Substitutions in a minibinder against a MarR-type protein

The target is an HTH marR-type domain-containing protein from an unclassified Novosphingobium, and the sequence shown may be just one domain of it.

Target sequence: MLEYAPYLFRSIANRLGQADSSYLAQNFGVGLNEWSCIALLALEPNIPATRICDVSGFDKGVISRSINSLETKGLVRGALAPNRSRLRLINLTPDGWRLYHETRAYAREREERLLAGLSKAERVNLTRMLNVVHANMRKSEGS

The binder is a helical miniprotein of 65 residues.

Starting sequence: MRTEINKKMFASMTDRELRNYGKNVKIWIKTTKSKKKKASYESDLQDLVDFLKATGNDEVLDYVQ

In silico complex, binder last:
Amino acid sequence: MLEYAPYLFRSIANRLGQADSSYLAQNFGVGLNEWSCIALLALEPNIPATRICDVSGFDKGVISRSINSLETKGLVRGALAPNRSRLRLINLTPDGWRLYHETRAYAREREERLLAGLSKAERVNLTRMLNVVHANMRKSEGS
Amino acid sequence: MRTEINKKMFASMTDRELRNYGKNVKIWIKTTKSKKKKASYESDLQDLVDFLKATGNDEVLDYVQ
């Protein structure tokens, strides 16, 4: 199993997901899906929930609950688009940006620990190879 | 204290994130009814402008002004 790449990917992803969910909940009061919304909104602001669904791959219910929870926590806010009275556009608040900043520090530290023992050149090659594998997955999934 | 938190945060951001932050804060300035909150957001935008000037990031500075 240690020589079978799909098993390694699954094992690593499961362990990272468990650690991330626990850390985010304990230190920031947000779930992993909530954090995913925050991270996306930092990179692509002022978008509707349907765009968040498209990018994240999560269904509408999951995203809707995550956005509602984040709004209650004061980390995001929706406003109606000026030209589209039923289209709600979602953005981070200043508190949401501060949370994103602090969780980026965690994500960087986690990556450093995960990749400890790999040289800079090996890390570059690893990322390149993972992007190739990721692209193969996206081709097989369709839309 | 808020200004120092902002400076630390901005120092870790990419140009894309700095532009997006500026866009968000401008939206909140335009849409917030509370005078107190509006003044706070205006201070946040000024902190960003000051940071961009201090770091010589003219391209993002032009974008957010």
């Amino acid at each position: 199993m240690l020589e079978y790449a799909p098993y390694l990917f699954r094992s690593i992803a499961n362990r990272l997901g468990q650690a991330d969910s626990s850390y985010l909940a304990q230190n920031f009061g947000v779930g992993l899906n909530e954090w995913s919304c925050i991270a996306l909104l930092a990179l692509e602001p002022n978008i509707p929930a349907t765009r968040i669904c498209d990018v994240s791959g999560f269904d509408k219910g999951v995203i809707s609950r995550s956005i509602n929870s984040l709004e209650t926590k004061g980390l995001v806010r929706g406003a109606l688009a000026p030209n589209r009275s039923r289209l709600r556009l979602i953005n981070l608040t200043p508190d949401g940006w501060r949370l994103y900043h602090e969780t980026r520090a965690y994500a960087r530290e986690r990556e450093e620990r995960l990749l400890a023992g790999l040289s800079k050149a090996e890390r570059v090659n690893l990322t390149r190879m993972l992007n190739v594998v990721h692209a193969n997955m996206r081709k097989s999934e369709g839309s | 204290m808020r200004t120092e938190i902002n400076k630390k945060m901005f120092a870790s951001m990419t140009d894309r994130e700095l532009r997006n932050y500026g866009k968000n804060v401008k939206i909140w300035i335009k849409t917030t009814k509370s005078k107190k909150k509006k003044a706070s957001y205006e201070s946040d935008l000024q902190d960003l402008v000051d940071f961009l000037k201090a770091t010589g990031n003219d391209e993002v500075l032009d974008y957010v002004q």

The site spans target residues Ala42 to Asn46, strand residues including Arg77 and Asn91, and a helix bearing Trp97, Arg98, Tyr100, His101, Arg104 and Arg108. All structures and outcomes here come from computed models of the complex, not from measurements. Each variant is made from, and compared with, the best design so far, called the incumbent.

Say Lys8Tyr and Asn24Arg go into the binder together. Gain, loss, or no real change in binding?

Prediction: A large loss. In the starting binder, Lys8 on helix 1 grazes target His101, and Asn24 on helix 2 rests against target Asn91. The variant cannot be placed reliably on the target, and this pair alone cannot show which substitution is responsible.

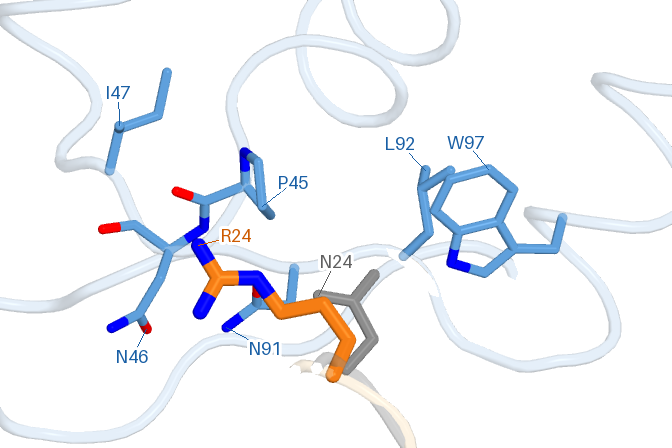
Asn24Arg, laid onto the earlier design's pose, with the old side chain gray, the new one orange, and target residues including Asn91 and Trp97 blue. Dashes in these pictures mark polar contacts in a single prediction; a bond that most other predictions lack is treated as absent in the text.

Is binding stronger or weaker with Lys23Arg?

Prediction: Neither; about equal. Lys23 on binder helix 2 only brushes target Pro45, and arginine finds no lasting partner. The charge is conserved and little contact is at stake, so lysine stays.

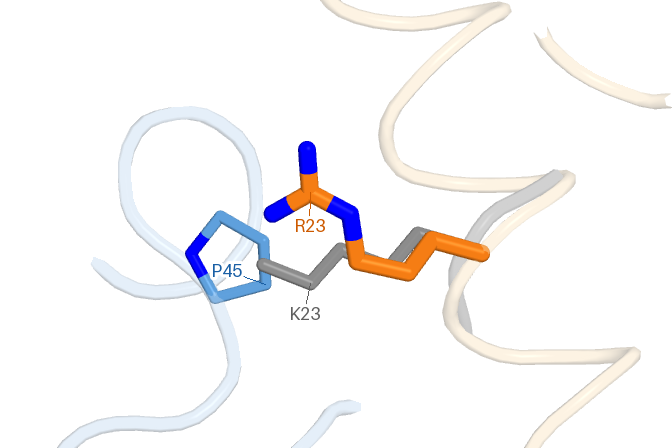
Lys23Arg beside target Pro45.

Would the Ser12Asp variant bind better or worse than the incumbent?

Prediction: Better. Ser12 on binder helix 1 hydrogen-bonds to target His101 and has a backbone hydrogen bond with target Arg104. Aspartate keeps the backbone bond and lies against His101. Its negative charge plausibly suits this arginine-rich target helix. Asp12 is carried forward.

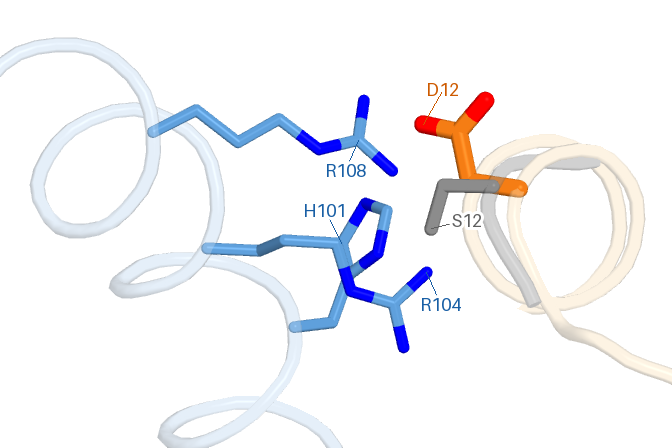
Ser12Asp with target His101, Arg104 and Arg108.

Does Asn24Gln rate as positive, negative, or null for affinity?

Prediction: Negative, most likely. Asparagine touches target Asn91, while the longer glutamine also reaches target Pro45, Leu92 and Trp97, hydrogen-bonding to Asn91 and Trp97. The added contacts do not explain the loss, though the extra length may be awkward to accommodate.

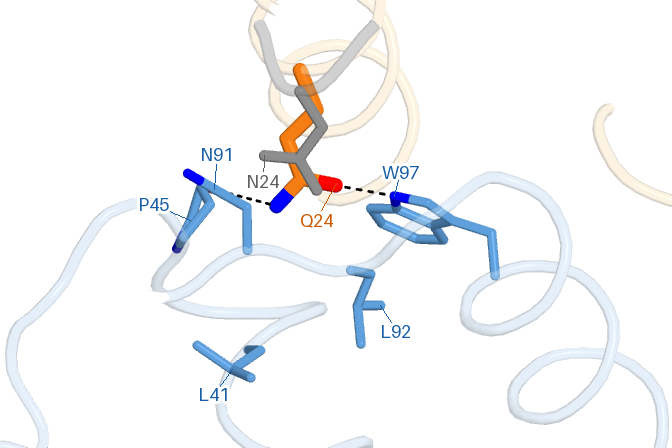
Asn24Gln among target Pro45, Asn91, Leu92 and Trp97.

Suppose the binder takes Asp12Glu and Tyr21Arg. Gain, loss, or no real change?

Prediction: A loss. Glu12 keeps aspartate's contacts and adds a hydrogen bond to target His101. On binder helix 2, Arg21 lies against target Trp97 as tyrosine does, but binder Met9 loses touch with that ring. Poorer packing around Trp97 may be the cost, although neither substitution is tested alone.

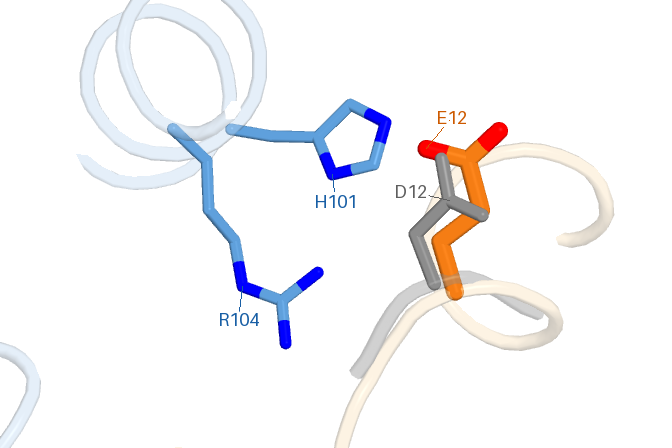
Asp12Glu with target His101 and Arg104.

Which word fits binding with Asn24His: stronger or weaker?

Prediction: Much weaker. A bulkier, rigid ring replaces the small amide next to target Asn91, and the model finds no dependable binding arrangement. Together with the glutamine result, this suggests limited room at binder position 24.

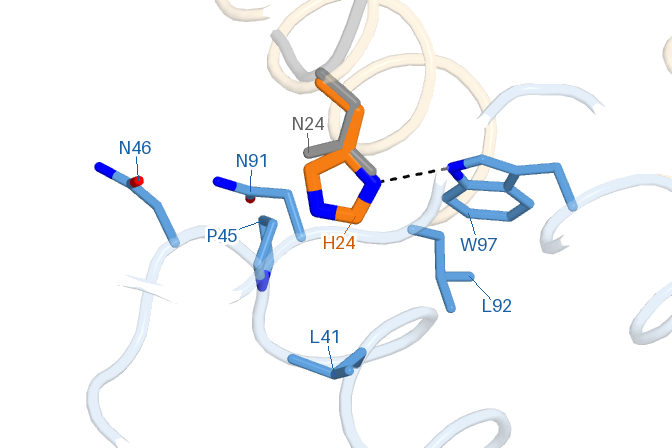
Asn24His near target Pro45, Asn91 and Trp97.

Would Asp12Thr bind the target better or worse than the incumbent?

Prediction: Worse. Threonine preserves the packing against target His101 and the backbone bond with Arg104, and even adds a hydrogen bond to His101. That bond apparently does not make up for removing the carboxylate.

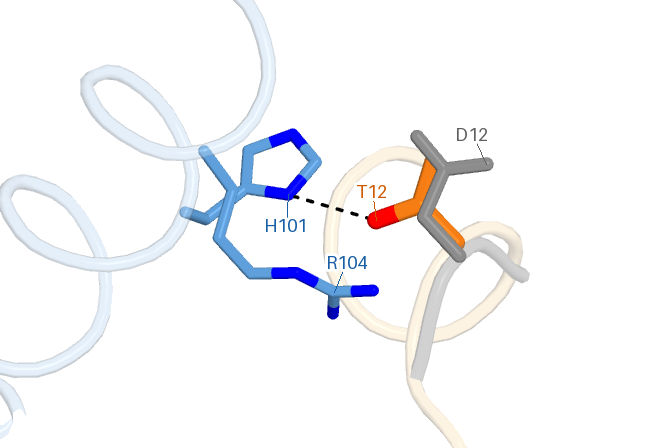
Asp12Thr beside target His101 and Arg104.

Is Asp12Tyr positive, negative, or null for affinity?

Prediction: Null, most likely. Tyrosine keeps the same contacts with target His101 and Arg104, while binder Asn24 gains hydrogen bonds to target Asn91 and Trp97. Those bonds or the broad ring may offset the missing charge, so an acid is not the only workable choice. Asp12 stays.

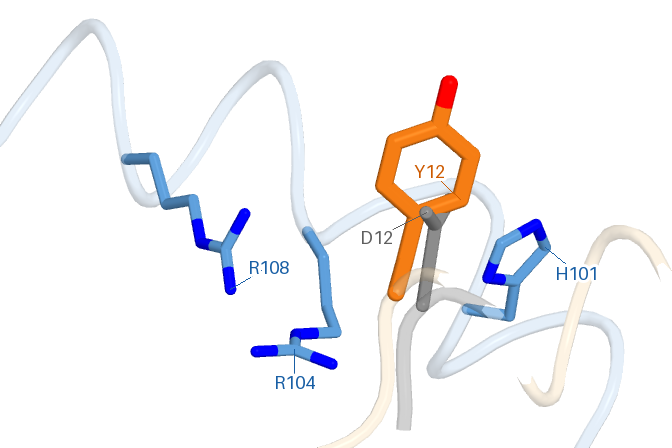
Asp12Tyr with target His101, Arg104 and Arg108.

Say Lys8Tyr goes in by itself. Gain, loss, or no real change in binding?

Prediction: No real change. Tyrosine, like lysine, only skims target His101, and it is not kept. This points to Asn24Arg as the likely cause of the first variant's loss, although the binder now also carries Asp12.

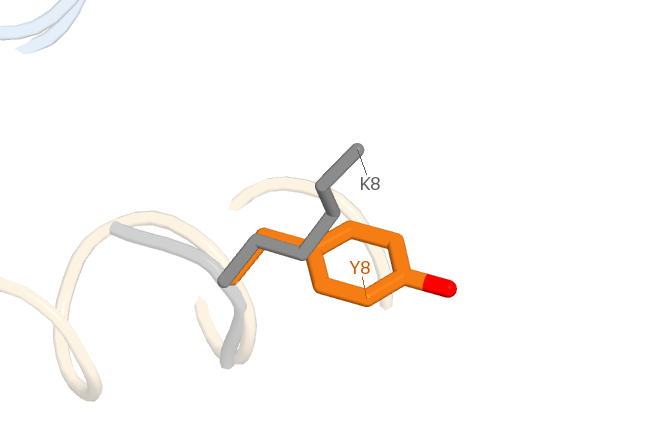
Lys8Tyr, with no target residue near enough to draw.

Does Trp28Asp make binding stronger or weaker?

Prediction: Weaker. Trp28 on binder helix 2 covers target Arg77, Asn91, Leu92 and Thr93 and hydrogen-bonds to the Leu92 backbone. Aspartate trades all this for a salt bridge with Arg77, while binder Asn6 gains a hydrogen bond to target Arg98. These polar links seem too little to replace the ring.

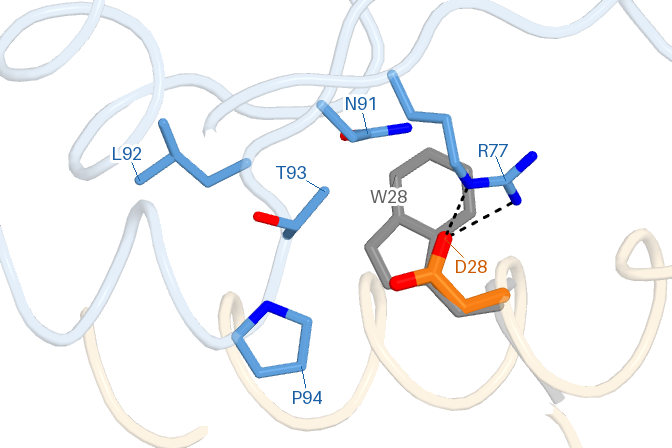
Trp28Asp with target Arg77 and Asn91 through Pro94.

Would the Ile5Arg variant bind better or worse than the incumbent?

Prediction: Better. Ile5 on binder helix 1 rests against target Arg98, and arginine puts a like charge beside it, so the local chemistry does not explain the gain. Elsewhere, binder Asn24 gains hydrogen bonds to target Asn91 and Trp97, and binder Trp28 leaves target Arg77, perhaps reflecting a shift in seating. Arg5 is carried forward.

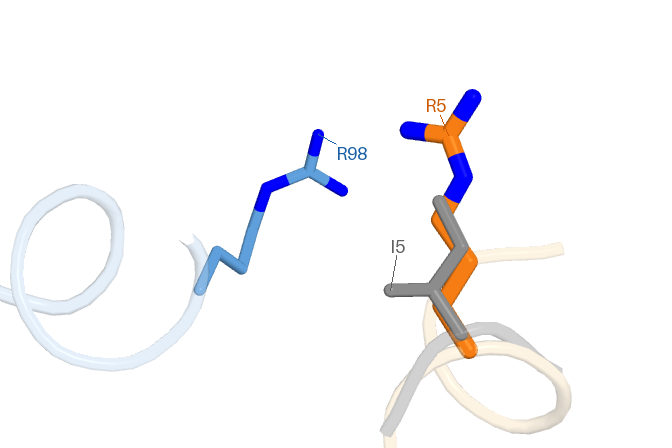
Ile5Arg beside target Arg98.

How do Asp12Ala and Asn20Gln together rate for affinity: positive, negative, or null?

Prediction: Strongly negative, most likely. In this incumbent, Asp12 contacts target His101 and Arg104 and forms a salt bridge with Arg108. Asn20 on binder helix 2 hydrogen-bonds to the target backbone at Ala42 and Leu43 and nestles against Pro45 and Trp97. The variant has no trustworthy placement. Alanine removes the charge and glutamine may overshoot the backbone, but their effects cannot be separated.

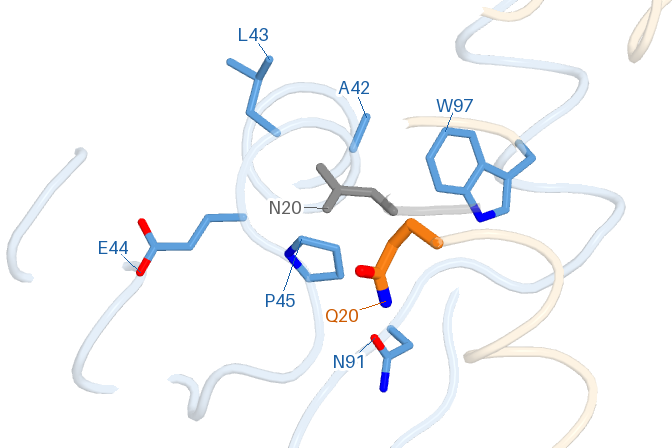
Asn20Gln with target Ala42, Leu43, Pro45 and Trp97.

Suppose the binder carries Arg16Ala. Gain, loss, or no real change?

Prediction: A loss. Arg16 on binder helix 2 lies along target Leu43 and hydrogen-bonds to its backbone. Alanine, short and without a side-chain donor, makes no lasting contact, which probably accounts for the drop.

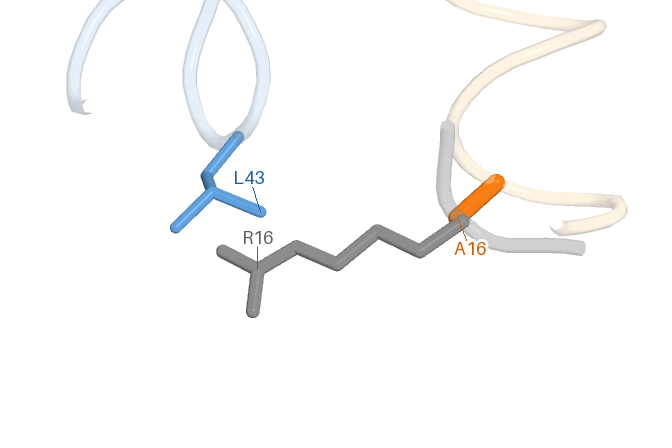
Arg16Ala beside target Leu43.

With Arg5 now in the binder, is binding stronger or weaker after Trp28Asp?

Prediction: Much weaker. Aspartate again pairs with target Arg77, giving up tryptophan's bond to the Leu92 backbone and its packing against Leu92, Thr93, Pro94 and Trp97. Binder Asn24 also loses its hydrogen bonds, which may deepen the loss. New contacts from binder Glu17 to target Trp97 and binder Tyr41 to target Arg77 do not compensate.

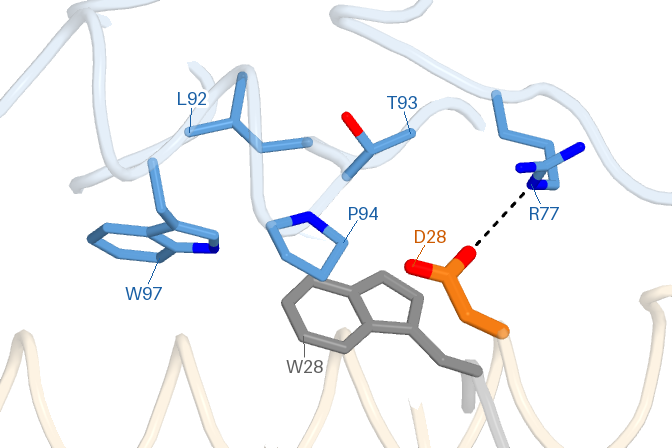
Trp28Asp with target Arg77, Leu92, Pro94 and Trp97.

Would Asp12His bind better or worse than the incumbent?

Prediction: Worse. Histidine retains the contacts with target His101 and Arg104 but drops the salt bridge to Arg108, and binder Asn24 loses its hydrogen bonds. Since uncharged tyrosine is tolerated in an earlier incumbent, charge is probably only part of the reason.

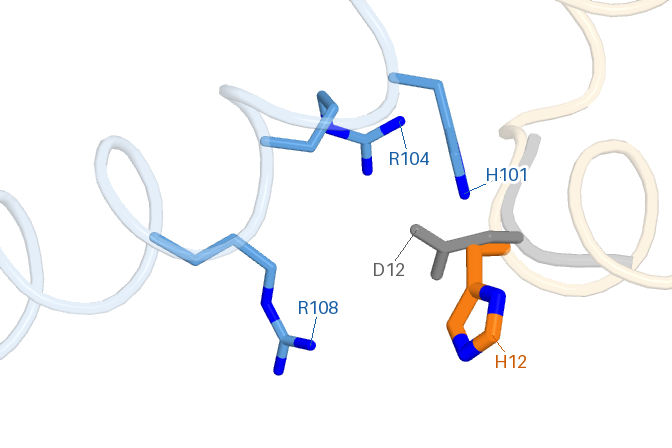
Asp12His with target His101, Arg104 and Arg108.

Is the pairing of Tyr21Ile and Tyr41Met positive, negative, or null for affinity?

Prediction: Strongly negative, most likely. Ile21 still touches target Trp97, but Met41 on binder helix 3 lacks tyrosine's contact with target Pro94. Binder Trp28 slips off target Leu92 and Pro94, and binder Ile27 off target Asn46, while Trp28 and binder Thr32 pick up target Arg77. One or both tyrosines may help seat the binder.

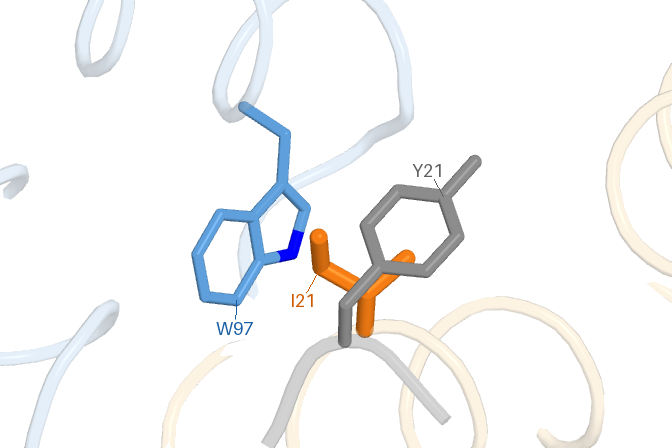
Tyr21Ile beside target Trp97.

Say Trp28Leu and Lys37Glu enter the binder together. Gain, loss, or no real change?

Prediction: A gain. Leucine gives up the bond to the target's Leu92 backbone but offers a nonpolar surface to Arg77 and Thr93. On binder helix 3, Glu37 forms a salt bridge with Arg77 where lysine has no stable partner. Among other shifts, binder Thr31 meets target Ala79 and binder Asp12 loses its bridge to target Arg108. Combining packing with charge pairing at Arg77 may be the benefit, though neither substitution can be credited alone. Both are carried forward.

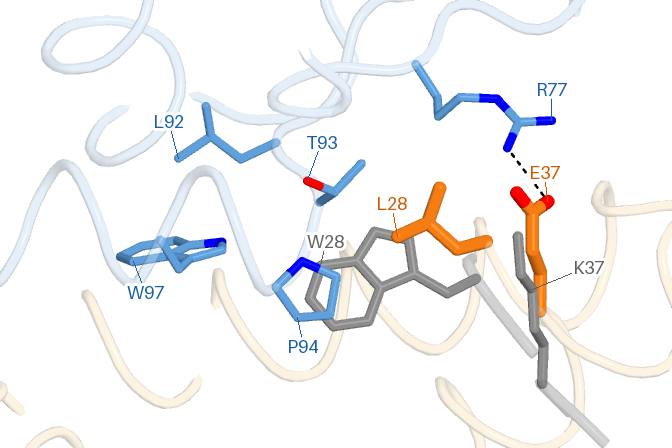
Trp28Leu and Lys37Glu with target Arg77, Leu92, Thr93 and Pro94.

Which describes binding with Lys38Arg: stronger or weaker?

Prediction: Neither; about equal. At this position on binder helix 3, both side chains are positive and neither engages the target consistently. Lysine stays.

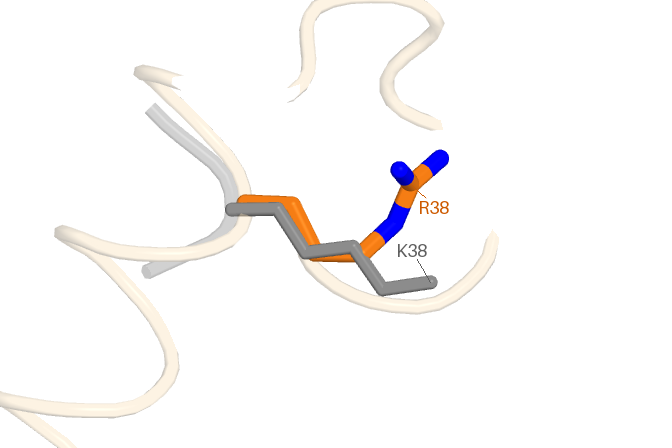
Lys38Arg, with no target residue within drawing distance.

Would the Asn24Ser variant bind better or worse than the incumbent?

Prediction: Better. Serine stays against target Asn91 and adds a hydrogen bond to Trp97. Binder Ile27 and Asp12 gain packing against target Asn91 and His101 respectively, while binder Met9, Arg16 and Glu17 lose some. A smaller side chain may let helix 2 settle more comfortably, consistent with the losses for larger ones. Ser24 is kept.

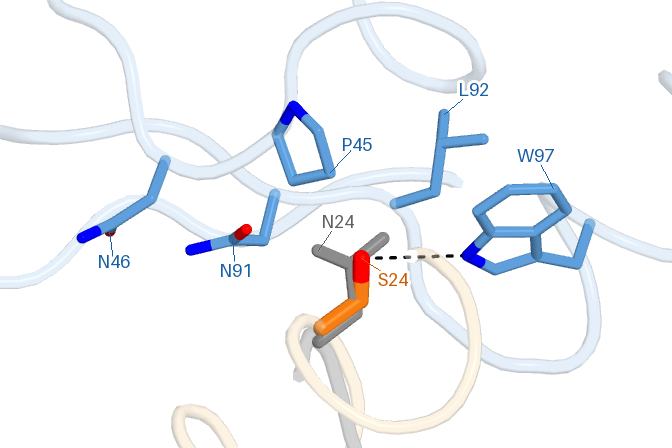
Asn24Ser among target Pro45, Asn91, Leu92 and Trp97.

The best design overall carries Ile5Arg, Ser12Asp, Asn24Ser, Trp28Leu and Lys37Glu. It is predicted to bind far better than the starting design, with a confidently modelled interface.

Final sequence: MRTERNKKMFADMTDRELRNYGKSVKILIKTTKSKKEKASYESDLQDLVDFLKATGNDEVLDYVQ

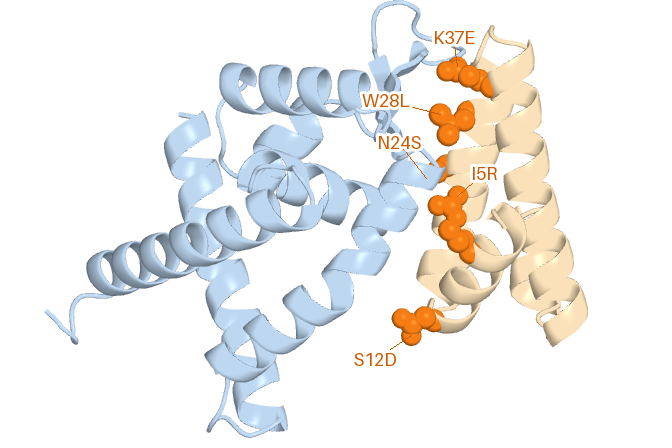
The final complex, with the target pale blue, the binder pale orange, and side chains that differ from the start as orange spheres.

What does this target want from a binder? The predictions favor an interface built around target Trp97, surrounded by binder Met13, Asn20, Tyr21 and a small polar residue at position 24, with serine the best tried. Binder Arg16 and Asn20 donate hydrogen bonds to the target backbone around Leu43. Acidic binder residues meet the target's arginines, Asp12 and Glu17 at Arg104 and Glu37 at Arg77, although tyrosine is tolerated at 12. The favored design also has a hydrophobic side chain at 28, Tyr41 against target Pro94, and arginine at 5 for reasons the contacts leave unclear.

The predictions argue against anything larger than asparagine at binder position 24, threonine or histidine at 12, alanine at 16, aspartate at 28, and the paired substitutions tried at 12 and 20, 12 and 21, and 21 and 41. They favor polar contacts that fit the available space, and do not reliably reward an extra hydrogen bond or salt bridge by itself.